Client: Target, a LytR/AlgR family response regulator transcription factor from Perlabentimonas gracilis, possibly just one domain of it: MTLYNRKLQVPFRGKSRLLPLDEILYACWKDGKTIIHAKEIDGLWLAKPLKEVEETLVPLGFARVNHSTLVNLNHVTKLQGHPERYVLVSGTHRIDVSQRKYPHIRQLLTQR
Starting binder, a nanobody: QVQLVESGGGLVQAGGSLRLACIASGRTFSIDFMAWFRQAPGKEREFVAAISWSGSTTYYGESVKGRFTISRDNAKNTVYLQMNRLKPEDTAVYFCAAVDAEGGVLGEPESYDFWGQGTQVTVSS

Backbone model:
Amino acid sequence: MTLYNRKLQVPFRGKSRLLPLDEILYACWKDGKTIIHAKEIDGLWLAKPLKEVEETLVPLGFARVNHSTLVNLNHVTKLQGHPERYVLVSGTHRIDVSQRKYPHIRQLLTQR
Amino acid sequence: QVQLVESGGGLVQAGGSLRLACIASGRTFSIDFMAWFRQAPGKEREFVAAISWSGSTTYYGESVKGRFTISRDNAKNTVYLQMNRLKPEDTAVYFCAAVDAEGGVLGEPESYDFWGQGTQVTVSS
């Protein structure tokens, strides 16, 4: 998995596909696969660990918010800390933020 | 090396329900996802729903969310599509599909390696 000209190169049926970084909303680990949720593509899956995807994307404005979910911070529209900790992504996707991750996520979202 | 056979199609009145089944045989251990697509006359194949082989992950097309439920039976290598509150716009041939690749897009027919022959669903007004 590599970056080219602000696009993520992802494997697709023995070939590769270029996915613009701004299209990516969040990624999660489920059923032994990384599932990428994007604006124009629903249900893109990769047989790769979420940690590998995280290592590629965190320098580019993504953050791990819990044990299973990596979020594109550029698409976060709300951060809630009490009574439950979560972010809203693109105004509609509620994703829990773990207690351990919350201070860091708050710092990233409130910095200028 | 994977064969898919659909059943359960037919004629039903608007507002009614049908349950489709897709039985997989052959090398089913390697399947990552199974899905339903549908095709109305003169239209392109449309994504309906997908389920991971483990059953823990499901996806739905926007036009069927809240009305259709995809599920599976571990013992029978069978995936079901429960279709409720059917509308005339749901009239189509419904195809079962499966894939065993390292990656893909669930809503794109090109991501799927194996296809059934389809079953006709007709919803009358």
């Amino acid at each position: 998995m590599t970056l080219y000209n602000r696009k993520l190169q992802v494997p697709f049926r023995g070939k590769s596909r270029l996915l613009p970084l701004d299209e990516i909303l969040y990624a999660c680990w489920k059923d032994g696969k990384t599932i990428i949720h994007a604006k124009e593509i629903d249900g893109l899956w990769l047989a790769k660990p979420l940690k590998e995807v995280e290592e590629t994307l965190v320098p580019l404005g993504f953050a791990r918010v819990n044990h299973s979910t990596l979020v594109n911070l550029n698409h976060v529209t709300k951060l809630q800390g009490h009574p439950e900790r979560y972010v809203l992504v693109s105004g509609t996707h509620r994703i829990d933020v773990s207690q351990r991750k919350y201070p860091h996520i708050r710092q990233l979202l409130t910095q200028r | 090396q994977v064969q898919l056979v659909e059943s359960g199609g037919g004629l039903v009145q608007a507002g009614g329900s049908l349950r489709l089944a897709c039985i997989a045989s052959g090398r089913t251990f390697s399947i990552d996802f199974m899905a339903w697509f549908r095709q109305a006359p003169g239209k392109e194949r449309e994504f309906v729903a997908a389920i991971s082989w483990s059953g823990s992950t499901t996806y739905y097309g926007e036009s069927v969310k809240g009305r259709f439920t995809i599920s599976r039976d571990n013992a029978k290598n069978t995936v079901y599509l429960q279709m409720n509150r059917l509308k005339p716009e749901d009239t189509a041939v419904y195809f079962c599909a499966a894939v065993d690749a390292e990656g893909g897009v669930l809503g794109e027919p090109e991501s799927y390696d194996f296809w059934g022959q389809g079953t006709q669903v007709t919803v009358s007004s």
Where does the nanobody sit, and what holds it there?

Consultant: Numbering runs straight along each chain as shown. The target's site is mostly strands, with Trp45 near the middle. Around it lie greasy residues such as Phe12, Ile41 and Leu44, the basic residues Arg13, Arg17, Lys30 and Lys33, and one acidic neighbor, Asp31.

The binder's CDR3 does most of the work. The backbones of its Glu102, Gly104 and Leu106 pair with the backbones of the target's Ala47, Trp45 and Gly43. Binder Val105 packs on Ile41 and Leu44, while binder Glu108 and Asp113 form salt bridges with Arg17 and Arg13. In CDR1, Asp32 pairs with Lys33, and Phe33 packs on Lys33 and Trp45. In CDR2, several small polar residues hydrogen-bond to Asp31.

Client: How solid is all this?

Consultant: Structures and outcomes alike are computed; no laboratory measurement of binding supports them.

Client: Then take the first mutant: leucine 106 to isoleucine, in CDR3.

Consultant: It outperforms the starting design in silico, so Ile106 is carried forward. Leu106 pairs with target Gly43 through its backbone and packs on Gly43 and Trp45. Ile106 keeps every one of those contacts. The two side chains are equally greasy and equal in size, so the contacts don't explain the gain.

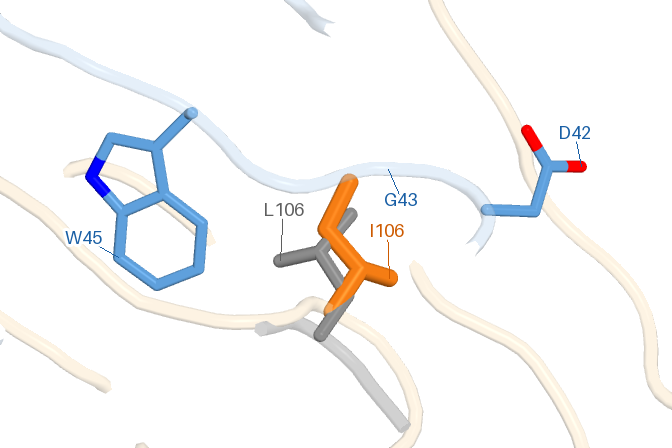
The swap of leucine 106 (gray) to isoleucine (orange), near Asp42, Gly43 and Trp45 of the target (blue). These views use one predicted model apiece and draw its polar contacts as dashes; the description keeps to bonds found in a majority of the models.

Client: Next, threonine 57 to glutamine, in CDR2.

Consultant: This swap is predicted to be harmless, ranking level with the best design so far, and Thr57 stays. Thr57 packs on the target's Lys30 and hydrogen-bonds to Asp31. Gln57 does both as well. Glutamine is longer but still polar and uncharged, which probably lets it serve the same neighbors.

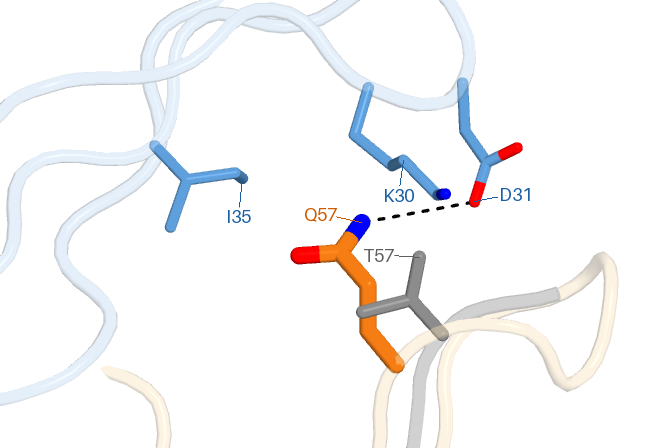
The swap of threonine 57 to glutamine, with target residues Lys30, Asp31 and Ile35.

Client: Now a double mutant: serine 52 to threonine in CDR2, with serine 111 to alanine in CDR3.

Consultant: The pair underperforms the best design so far in silico, and neither swap is kept. Ser52 hydrogen-bonds to target Asp31 and packs against it, while the backbone of Ser111 hydrogen-bonds to Arg13. With both changed, the model no longer places either residue reliably. Thr52 adds a little bulk and Ala111 removes a hydroxyl, but the two come together, so the loss can't be pinned on one of them.

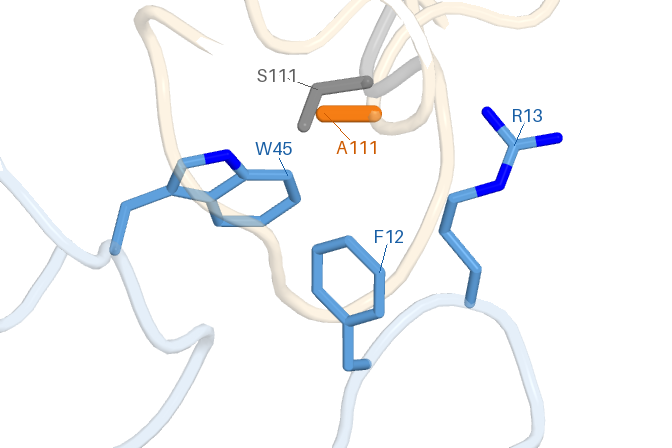
The swap of serine 111 to alanine, with target residues Phe12, Arg13 and Trp45.

Client: What about aspartate 100 to threonine, in CDR3?

Consultant: It is computed to be unfavorable, so Asp100 stays. The contacts offer no explanation: Asp100 has no lasting contact with the target, and Thr100 isn't placed with confidence. The swap does remove a negative charge from a loop that faces a basic surface, but whether that matters here is open.

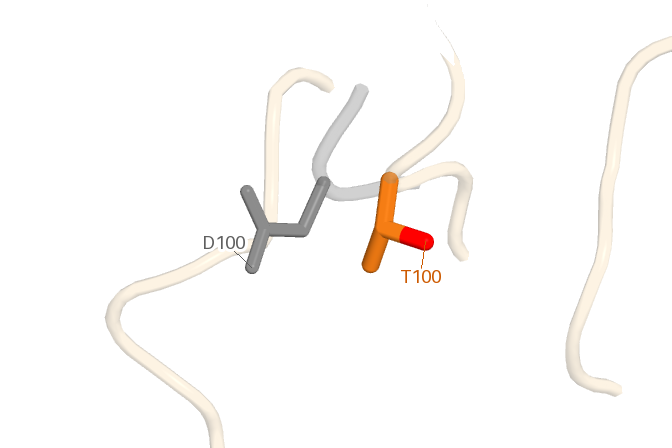
The swap of aspartate 100 to threonine, with no target residue close enough to be drawn.

Client: And aspartate 32 to tyrosine, in CDR1?

Consultant: That one is predicted to be strongly harmful, and the best design so far keeps Asp32. Asp32 packs on the target's Lys33 and forms a salt bridge with it. Tyr32 has no dependable position in the model, so that contact can't be counted on. A likely reason is size: a bulky ring replaces a compact side chain that sits close to the lysine.

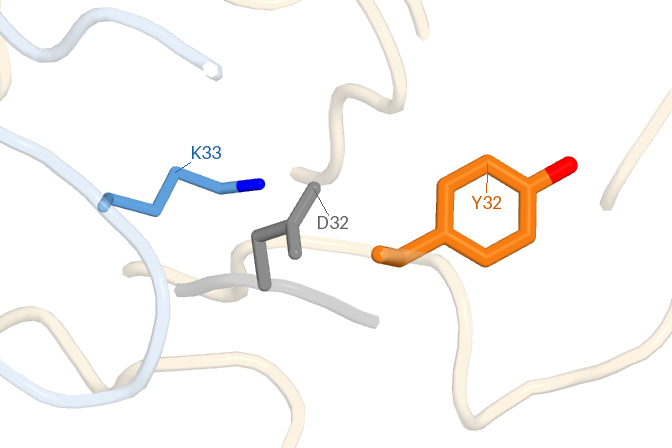
The swap of aspartate 32 to tyrosine, beside target residue Lys33.

Client: Tyrosine 59 to tryptophan, at the far end of CDR2?

Consultant: It underperforms in silico, and Tyr59 remains. In the best design so far, Tyr59 only grazes the target's Ile35 and His37, so there is little contact to lose. Trp59 is not placed reliably. Both residues are aromatic, so the extra size of tryptophan is the more likely problem.

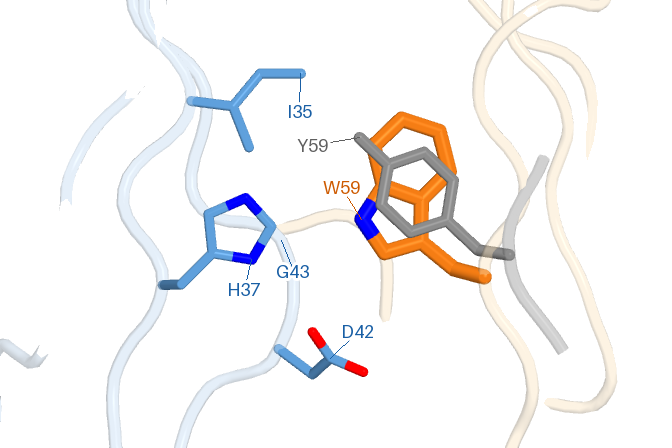
The swap of tyrosine 59 to tryptophan, with target residues Ile35, His37, Asp42 and Gly43.

Client: Valine 99 to threonine, at the start of CDR3?

Consultant: This mutant is computed to be favorable, and Thr99 joins Ile106 in the best design so far. Val99 packs on target Trp45, and Thr99 does the same. The two are nearly the same size, which fits the packing being kept. Threonine also brings a hydroxyl, but no new contact appears, so the gain itself goes unexplained.

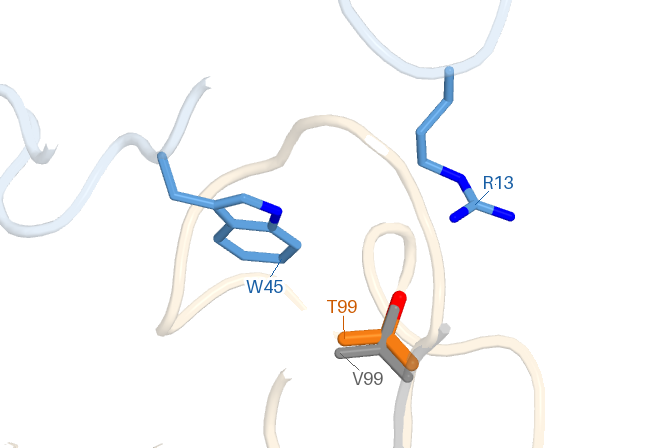
The swap of valine 99 to threonine, with target residues Arg13 and Trp45.

Client: Another double: serine 54 to tryptophan in CDR2, with serine 111 to asparagine in CDR3.

Consultant: Together they are predicted to be badly harmful, and both serines stay. Ser54 hydrogen-bonds to target Asp31. Ser111 hydrogen-bonds to Arg13 through its backbone and packs on Trp45. Neither replacement is placed with confidence. Putting a large, greasy tryptophan where a small polar serine meets an acidic residue looks like the more drastic change, but the mutant doesn't separate the two swaps.

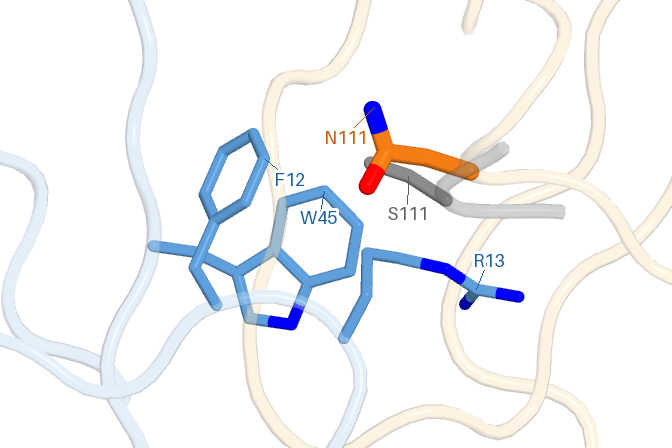
The swap of serine 111 to asparagine, with target residues Phe12, Arg13 and Trp45.

Client: Phenylalanine 33 to methionine, in CDR1?

Consultant: It falls far behind the best design so far in silico, so Phe33 is retained. Phe33 packs on both Lys33 and Trp45 of the target. Met33 still packs on Trp45 but loses Lys33. Methionine is greasy too, so what goes missing is probably the aromatic ring, which can lie against both neighbors.

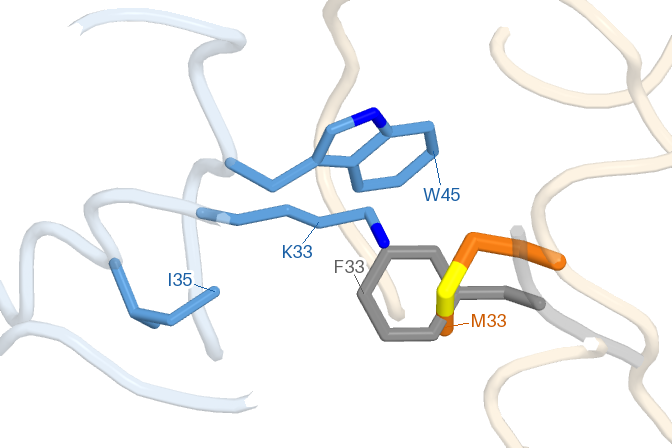
The swap of phenylalanine 33 to methionine, with target residues Lys33, Ile35 and Trp45.

Client: Glycine 104 to arginine, in the middle of CDR3?

Consultant: The swap is computed to be highly unfavorable, and Gly104 stays. Its backbone pairs with the backbone of target Trp45, and with arginine there the model no longer shows that pairing with any confidence. Glycine has no side chain, so the likely trouble is a long one forced into a tight spot.

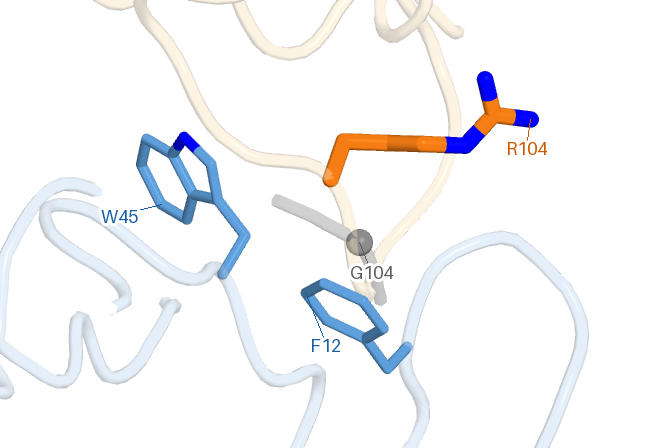
The swap of glycine 104 to arginine, with target residues Phe12 and Trp45.

Client: A double in the same loop: glutamate 102 to tryptophan, with isoleucine 106 to asparagine.

Consultant: This mutant underperforms by a wide margin in silico, and neither swap is kept. Glu102 pairs with target Ala47 through its backbone and also packs on it. Ile106 pairs with Gly43 and packs on Gly43 and Trp45. Neither new residue is placed reliably. Trp102 adds bulk, and Asn106 puts a polar group where a greasy one packs; either could be at fault.

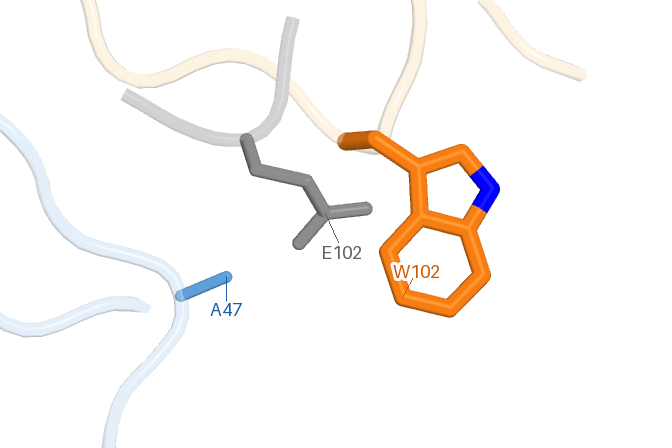
The swap of glutamate 102 to tryptophan, laid onto the earlier design's pose, with target residue Ala47.

Client: Back to position 99: threonine to asparagine.

Consultant: It is predicted to be harmful, so Thr99 stays. Asn99 still packs on target Trp45, but the loop beside it suffers: Ala101 loses its backbone hydrogen bond to Trp45, and Glu102 loses its backbone pairing with Ala47. Asparagine is larger and more polar than threonine, which may be enough to shift its neighbors.

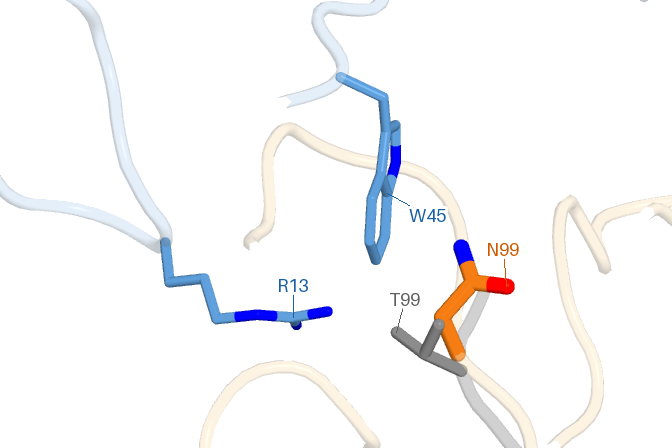
The swap of threonine 99 to asparagine, with target residues Arg13 and Trp45.

Client: Next, aspartate 32 to glutamate in CDR1, with valine 105 to aspartate in CDR3.

Consultant: The pair is computed to be severely unfavorable, and the best design so far is unchanged. Asp32 holds Lys33 as before, and Val105 packs on the target's Phe12, Ile41 and Leu44. Neither replacement has a trustworthy position. Glu32 keeps the negative charge, whereas Asp105 sets a charge among greasy residues, so the second swap is the likelier culprit, though the two aren't tested apart.

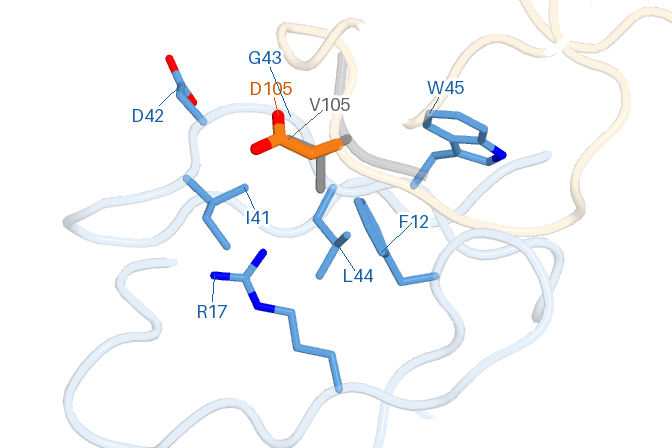
The swap of valine 105 to aspartate, with target residues Phe12, Arg17, Ile41, Asp42, Gly43, Leu44 and Trp45.

Client: Glycine 104 to alanine, then?

Consultant: Alanine underperforms in silico, so glycine stays. Ala104 keeps the backbone pairing with target Trp45, and nearby Gly103 even gains backbone hydrogen bonds to Arg17 and Trp45. Elsewhere, though, Glu102 loses its pairing with Ala47, Asp32 its packing on Lys33, and Ser111 its packing on Trp45. Even one methyl group seems to be more than this spot takes comfortably.

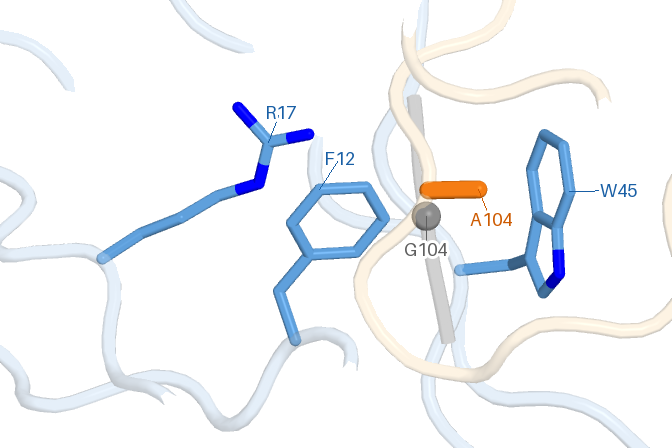
The swap of glycine 104 to alanine, with target residues Phe12, Arg17 and Trp45.

Client: Glycine 104 to arginine again, now with aspartate 113 to glutamate?

Consultant: The combination is predicted to be deeply harmful, and neither swap is adopted. Both the backbone pairing of Gly104 with target Trp45 and the salt bridge of Asp113 with Arg13 lose their reliable placement. Arginine 104 fares just as poorly on its own, so this says little about Glu113, which is longer than aspartate but carries the same charge.

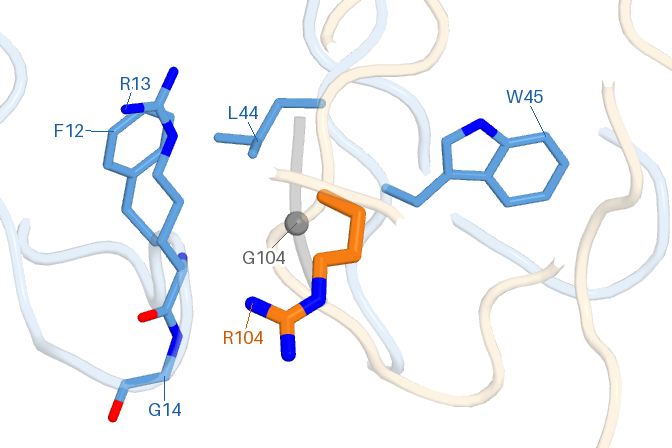
The swap of glycine 104 to arginine in the double mutant, with target residues Phe12, Arg13, Gly14, Leu44 and Trp45.

Client: Serine 54 to lysine in CDR2, with glycine 103 to aspartate in CDR3?

Consultant: The pair outperforms the best design so far in silico, and both swaps are carried forward. Ser54 gives up its hydrogen bond to target Asp31, and Lys54 finds no lasting contact. Gly103 merely brushes Arg13 and Trp45, whereas Asp103 packs on Pro11, Phe12 and Leu46, and its side chain hydrogen-bonds to the backbone of Arg13. Ser111 loses its backbone hydrogen bond to Arg13. The new contacts point to Asp103 as the probable source of the gain, but no mutant isolates it.

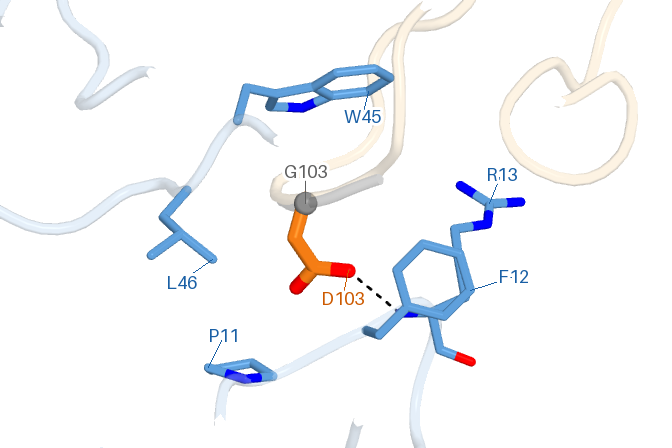
The swap of glycine 103 to aspartate, with target residues Pro11, Phe12, Arg13, Trp45 and Leu46.

Client: Aspartate 32 to glutamine in CDR1, with serine 56 to asparagine in CDR2?

Consultant: Together they are computed to be neutral, so Asp32 and Ser56 stay. Gln32 gives up the salt bridge but still hydrogen-bonds to target Lys33 and packs on it. Position 56 only skims Asp31 either way. A polar side chain that still reaches the lysine seems able to stand in for the charge.

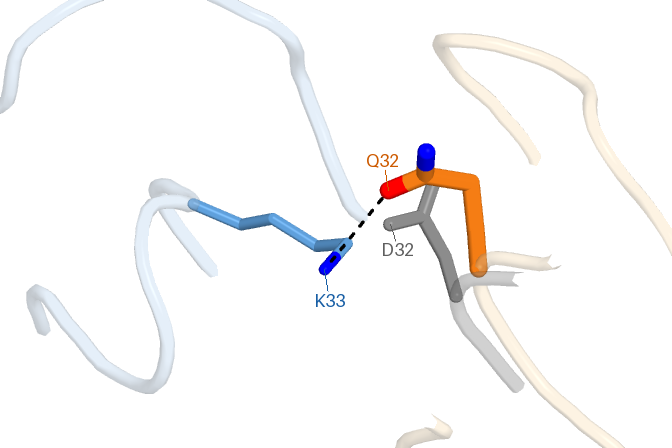
The swap of aspartate 32 to glutamine, beside target residue Lys33.

Client: And glycine 104 to arginine once more, now that Lys54 and Asp103 are in place?

Consultant: It is still predicted to be very harmful, and Gly104 stays. The backbone pairing with target Trp45 again loses its confident placement. The changed surroundings don't rescue arginine, which fits the idea that the spot has no room for a long side chain.

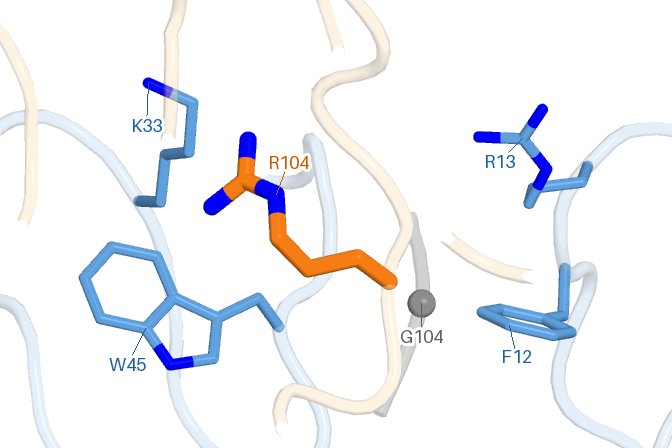
The swap of glycine 104 to arginine beside Asp103, with target residues Phe12, Arg13, Lys33 and Trp45.

Client: So where does that leave the design?

Consultant: The overall best carries four swaps: leucine 106 to isoleucine, valine 99 to threonine, serine 54 to lysine and glycine 103 to aspartate. It is predicted to do far better than the starting design, with moderate confidence in its modelled interface.
Final design: QVQLVESGGGLVQAGGSLRLACIASGRTFSIDFMAWFRQAPGKEREFVAAISWKGSTTYYGESVKGRFTISRDNAKNTVYLQMNRLKPEDTAVYFCAATDAEDGVIGEPESYDFWGQGTQVTVSS

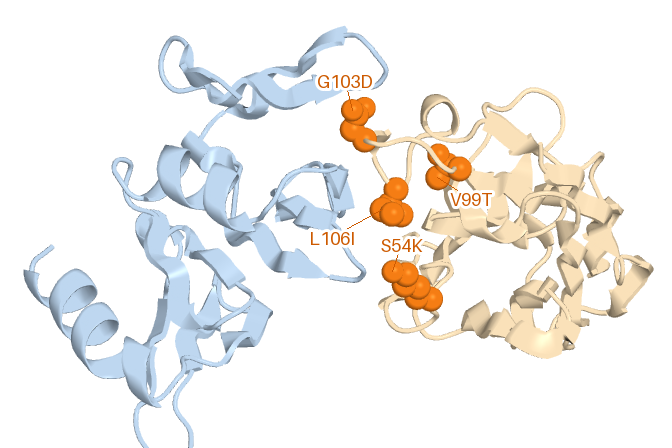
The whole final complex, with the target in pale blue, the binder in pale orange and the side chains that differ from the start as orange spheres.

Client: What does this target want from a binder?

Consultant: The predictions favor a CDR3 that lies along the target's strand and pairs with it backbone to backbone, at Glu102, Gly104 and residue 106. Position 104 should stay glycine: alanine costs something, and arginine costs a great deal each time. Position 106 suits a greasy side chain, with isoleucine ahead of leucine. Position 105 also looks greasy, facing Phe12, Ile41 and Leu44, though the charge tried there comes with a second swap. Position 99 favors a small side chain against Trp45, with threonine ahead of valine and asparagine behind. Aspartate at 103 looks useful beside Arg13, with the caution that it arrives together with Lys54.

In CDR1, position 33 wants its aromatic ring against Lys33 and Trp45. Position 32 wants a compact polar partner for Lys33: aspartate serves, glutamine appears to do as well, and tyrosine does not.

CDR2 looks more forgiving. Position 57 accepts threonine or glutamine near Asp31, and position 54 can lose its hydrogen bond there without spoiling the design. Extra bulk is riskier: tryptophan does worse at 59, and also at 54, though there it comes with another swap.

The salt bridges from Glu108 to Arg17 and from Asp113 to Arg13 make sense on a basic surface, but no mutant tests either one alone. Asp100 is worth keeping too, even though its contacts don't say why.